Substitutions in a nanobody against molybdopterin-guanine dinucleotide biosynthesis protein A

The starting design is a nanobody modelled with its CDR loops and part of its framework against a largely hydrophobic patch on this Chloroflexales protein. The structures, and every gain, loss or lack of change reported here, are computational estimates rather than measurements.

Target: MFARVQSVEPSDGQRVRVVFTTGEEREIDLSPYIATGPIFALVRTDPAFFRTVFVDGGTVAWPNGADIDPDVLYHGRTPPWAEATLYTEESRSR

Starting nanobody: DVQLQASGGGSVQAGGSLRLSCVASQNFSNFSISGWYRQVPGSQRERVALITKDSPFYAGSVEGRFTISRDNAKNSIYLQMNNLKPEDSAVYYCRALGSSDYWGQGTQVTVSS

Computed backbone of the complex, before any changes:
């Protein structure tokens, strides 16, 4: 395991505040990661369900079994207005 | 501090039923997520069933056979397991997640064919 999530808290919209096991804390826009896939449908369409996000086995997860690989988040896409580094282009995320 | 006590495991033949119980030192409605995980030796714990307020969510392998419920008066959650299969053999752990992450000690379920 390269990176794991220690804590996650929902913030505004489809953003979360993540603390990684490295000690780094980031606010991450999850919208690119939950935009497609049937398992993310409830996550992206129901704000109350989005806010049930929690840490499960070091991943960012929801009660229905949807999750996001912490390495994708750690090396993943950041909007240009927030952070211009550490973009990782993924055609799919699961 | 929250304490969780899991019970109700045992041995049963395939097709049988068991009901697991998890008693907490406080009301389960105080947790945003609670439920059951299971673990076979050498593998990671896997999600079995979780409950938020009153909305249950199940792993695909148990959907239709297992039912999670909560009894706030008894500070308990339950897992009713029907039509058990040998693949369901594992140690079952209850979990309560609020401001902190609490786990019970586990209860063994063994399903023989």

Numbering is sequential along each chain, without an antibody scheme. The nanobody's I33 (CDR1) and L50 (CDR2) lie against the target's strand residue F54 and loop residue P63. From CDR2, T52 also meets P63, and F57 covers the target's F49, P63 and N64. From CDR3, L97 rests on F54, while R95 contacts F54, hydrogen bonds to the backbone of target V55 and forms a salt bridge with target D56. The nanobody's framework Y37 also hydrogen bonds to D56.

Each design is made from, and compared with, the best one so far, which I call the reference. Substitutions are always in the nanobody.

The first design is L50→I + T52→V + F57→S. All three original residues touch target P63, with L50 also on F54 and F57 on F49 and N64. Predicted binding is much weaker, and the model finds no reliable pose. Serine cannot cover the surface a phenyl ring does, which may matter, but the three effects cannot be separated.

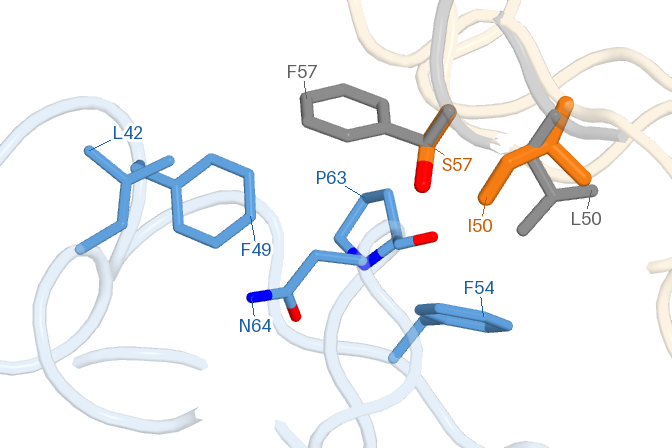
F57→S and L50→I overlaid on the reference pose near target F49, F54 and P63, with old side chains gray, new ones orange and target residues blue. These views use one predicted model apiece and draw its polar contacts as dashes; the text follows the consensus of the predictions, so the two can differ.

F57→W + R95→M + L97→V changes the ring on target F49 and P63, the arginine bonded to V55 and D56, and the leucine on F54. The calculation strongly disfavors it, leaving the placement uncertain. Methionine can make neither of arginine's polar interactions, and tryptophan may be too bulky here.

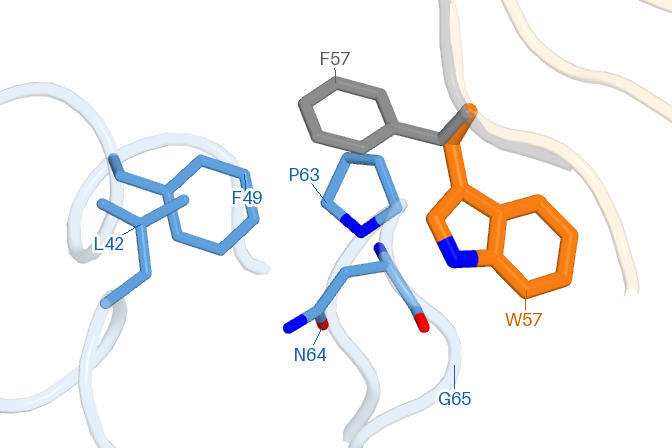
F57→W overlaid on the reference pose beside target L42, F49, P63 and N64.

F57→L + R95→Y + L97→F alters the same positions, which span the target from F49 to D56. This design is far less likely to bind, by the model, and has no dependable pose. All three replacements can pack against nonpolar surface, but none supplies a positive charge for D56, a plausible part of the loss.

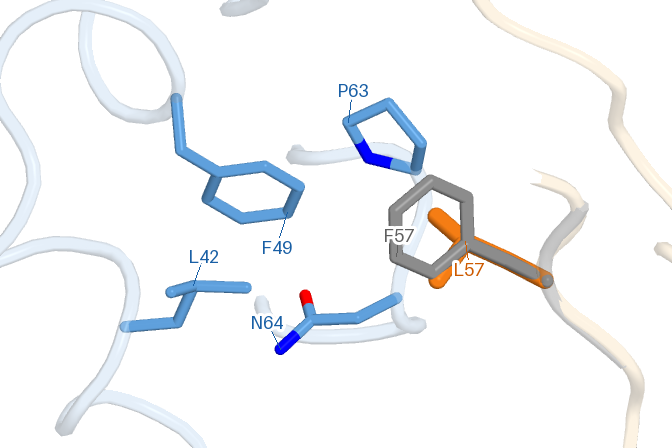
F57→L overlaid on the reference pose, with target L42, F49, P63 and N64.

In N30→D + T52→W + K53→R, only the threonine starts with a steady contact, to target P63. The combination is expected to enhance affinity and becomes the reference. W52 lies against the target's helical residues A48, F49 and T52, and the nanobody's I33 now reaches target T52 too. R53 grazes A48, while D30 makes no lasting contact. The broad indole ring covering more surface is the likeliest explanation, though it is not tested alone.

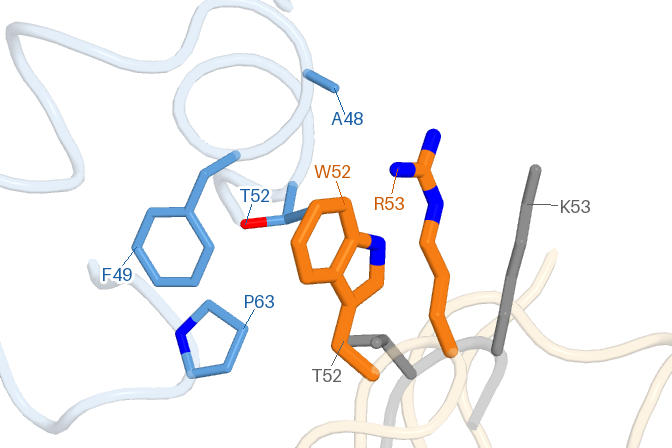
T52→W and K53→R with target A48, F49, T52 and P63.

Next comes I33→K + L50→F + W52→Y. I33 sits on target T52, F54 and P63, L50 on F54 and P63, and W52 on the helical patch. The result is computed to be highly unfavorable, with no convincing docking. Lysine would bring a charge into a mostly nonpolar spot, and the two ring substitutions could also spoil the fit.

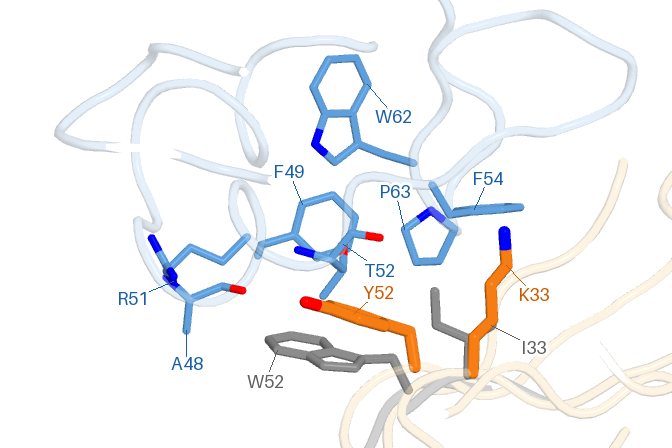
W52→Y and I33→K overlaid on the reference pose near target A48, F49, T52, F54 and P63.

L50→F + W52→F + L97→G replaces both leucines on target F54 and the tryptophan on A48, F49 and T52. Affinity is expected to fall sharply, and the binding mode is unresolved. Glycine leaves no side chain for F54, and phenylalanine offers less area than tryptophan, so lost packing is a reasonable guess.

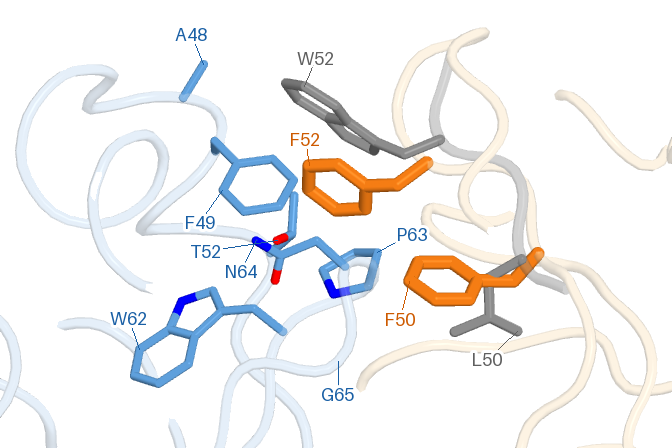
W52→F and L50→F overlaid on the reference pose near target A48, F49, T52 and P63.

S55→R changes a CDR2 serine that has no steady contact with the target. Predicted binding is stronger, and the arginine is carried forward. R55 only brushes target L42, so the gain belongs to this substitution without being well explained by its contacts. A long, positive side chain may suit the acidic target surface nearby.

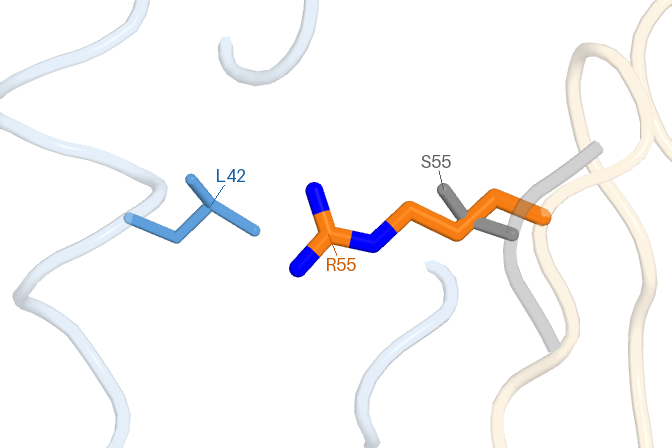
S55→R beside target L42.

F57→E + R95→K involves the phenylalanine, which in this reference touches target L42 as well as F49, P63 and N64, and the arginine on F54, V55 and D56. The design is heavily disfavored by the calculation, which cannot place it with confidence. Lysine keeps the charge but lacks arginine's spread of hydrogen bond donors, and glutamate is probably costly to bury among hydrophobic residues.

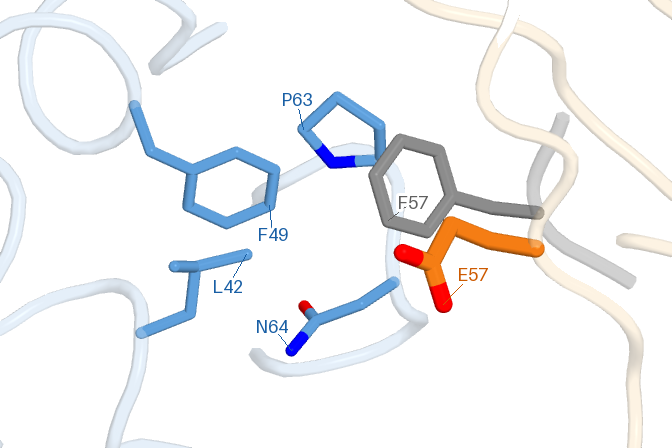
F57→E with target L42, F49, P63 and N64.

R53→N + F57→V + R95→T swaps a light contact with target A48, the ring on F49 and P63, and the salt bridge partner of D56. The model rates binding as much less likely and settles on no pose. Valine and threonine are probably too short to take over those roles.

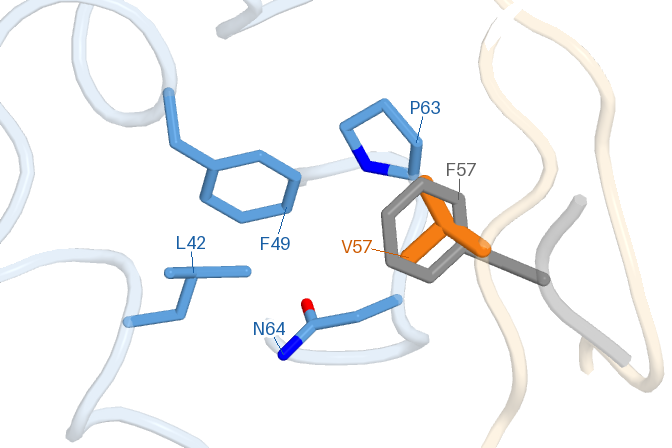
F57→V with target L42, F49, P63 and N64.

R53→K + R55→T + F57→D stays within CDR2, where the arginines skim target A48 and L42 and F57 covers L42, F49, P63 and N64. Predicted binding is far weaker, without a trustworthy complex. R95 is still present, so keeping it is not enough. I suspect the aspartate on a nonpolar patch, though losing R55 may contribute.

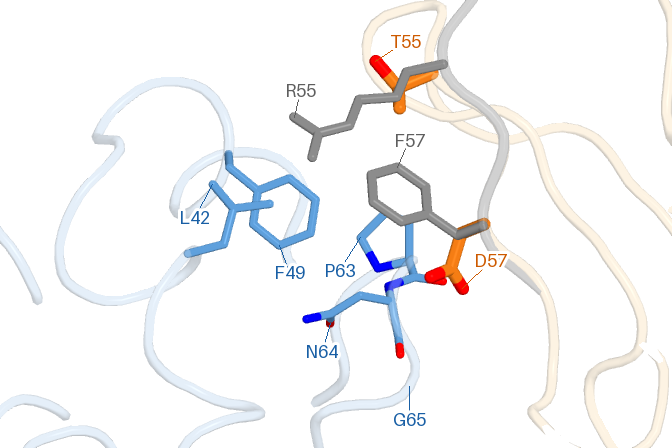
F57→D and R55→T overlaid on the reference pose near target L42, F49, P63 and N64.

With L50→Y + R53→M, the old residues are a leucine on target F54 and P63 and an arginine at the edge of A48. The pair is expected to reduce affinity greatly, and no clear pose emerges. Since R53 touches so little, crowding by the tyrosine seems likelier, consistent with the earlier designs containing F50.

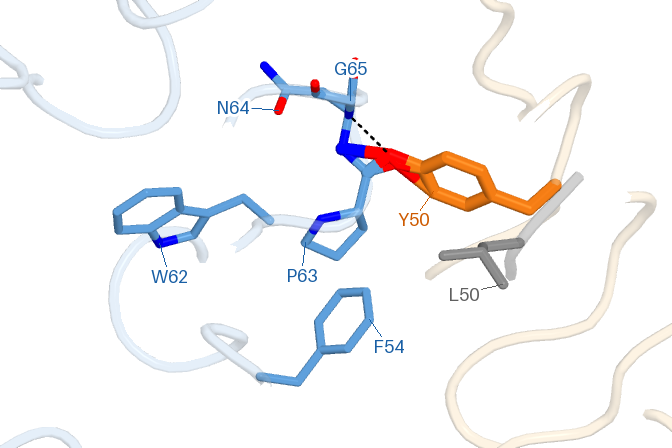
L50→Y with target F54, W62, P63 and N64.

P56→L replaces a CDR2 proline with no stable target contact. It is computed to be very unfavorable. L56 makes no steady contact either, and the nanobody's L50 loses its packing on target F54. Proline restricts the backbone, so it may hold CDR2 in a shape that presents its neighbors to the target.

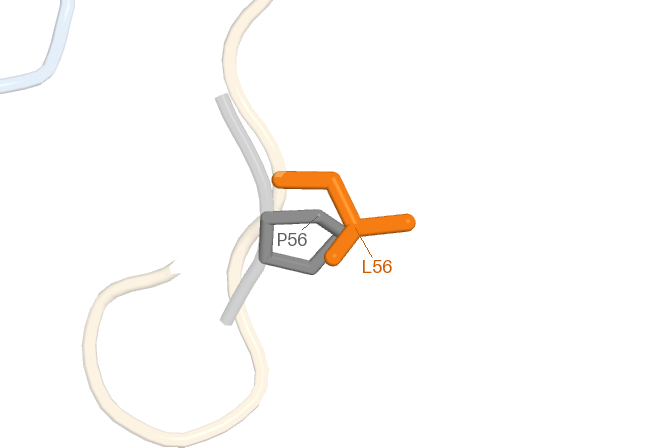
P56→L, with no target residue close enough to be drawn.

L50→M + L97→P changes two leucines on target F54, the first of which also meets P63. The calculation favors this design, making it the new reference. M50 contacts only P63, and P97 maintains the packing on F54. The contacts do not explain the gain, although flexible methionine might fit better or proline might stiffen CDR3. It also shows that the contact between position 50 and F54 can be given up, so its loss may not be the whole story for P56→L.

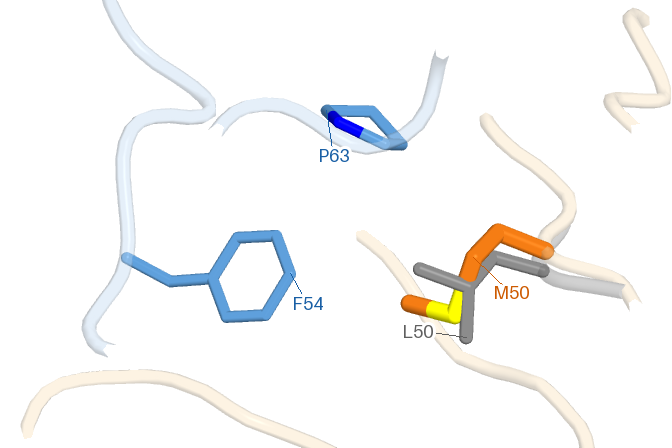
L50→M with target F54 and P63.

I33→M + F57→I alters the isoleucine on target T52, F54 and P63 and the ring on L42, F49, P63 and N64. Predicted binding drops steeply, and the pose is undetermined. Both replacements are hydrophobic, which suggests that shape matters at one or both positions.

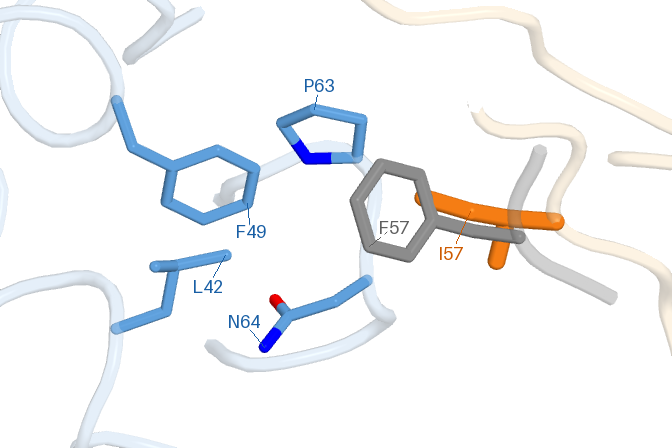
F57→I with target L42, F49, P63 and N64.

R53→K + P97→A changes the residues that graze target A48 and rest on F54. By the model, this design is much less likely to bind. K53 retains the light touch on A48, whereas A97 has no steady contact. That points to lost packing on F54, and perhaps lost loop rigidity, although the lysine cannot be ruled out.

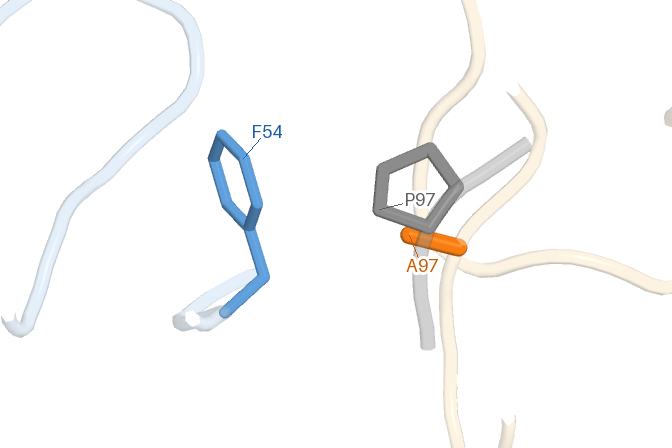
P97→A beside target F54.

I33→N + W52→Y + P97→K replaces side chains that together cover target A48, F49, T52, F54 and P63. The calculation disfavors it by a wide margin and yields no credible pose. Each replacement is more polar, which probably suits this surface poorly.

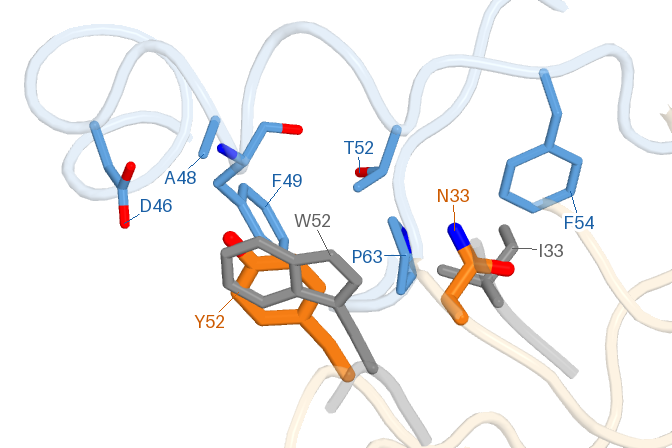
W52→Y and I33→N with target A48, F49, T52, F54 and P63.

I33→K + F57→D + S99→R changes two hydrophobic residues flanking target P63 and a CDR3 serine in slight contact with target E9. A large reduction in affinity is expected, with no well-defined complex. Arginine could in principle pair with E9, but any such benefit is probably outweighed by placing two charges on the hydrophobic patch.

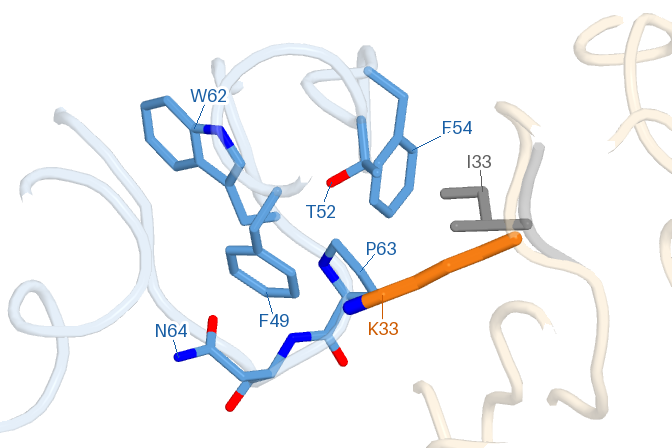
I33→K overlaid on the reference pose near target F49, T52, F54 and P63.

The best design overall carries N30→D + L50→M + T52→W + K53→R + S55→R + L97→P. Its predicted binding is much stronger than that of the starting design, and its interface is modelled with confidence. In this complex R55 forms a salt bridge with target D46, which may help explain its benefit, and framework R47 forms one with target D56.

Final nanobody: DVQLQASGGGSVQAGGSLRLSCVASQNFSDFSISGWYRQVPGSQRERVAMIWRDRPFYAGSVEGRFTISRDNAKNSIYLQMNNLKPEDSAVYYCRAPGSSDYWGQGTQVTVSS

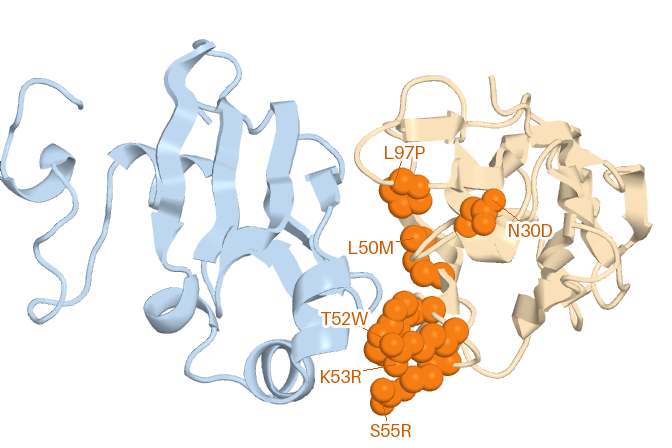
The whole final complex, with the target pale blue, the nanobody pale orange and side chains that differ from the start as orange spheres.

For this target, the predictions favor close hydrophobic packing bordered by positive charge. On the nanobody, that means tryptophan at 52 for target A48, F49 and T52, and phenylalanine at 57 for L42, F49, P63 and N64. Around target F54 and P63, they favor isoleucine at 33, methionine at 50 and proline at 97, with leucine workable at the latter two. Target D56 is served by the nanobody's R95, Y37 and R47, and target D46 by R55. Proline at 56 appears worth keeping despite making no steady contact.

The predictions argue against charged or polar residues at 33 and 57, aromatic rings at 50, smaller rings at 52 and very small residues at 97. Every design that replaces F57 or R95 fares much worse, even with similar chemistry. Most of these cautions come from combined substitutions, so they are firmer for the combinations than for any one residue.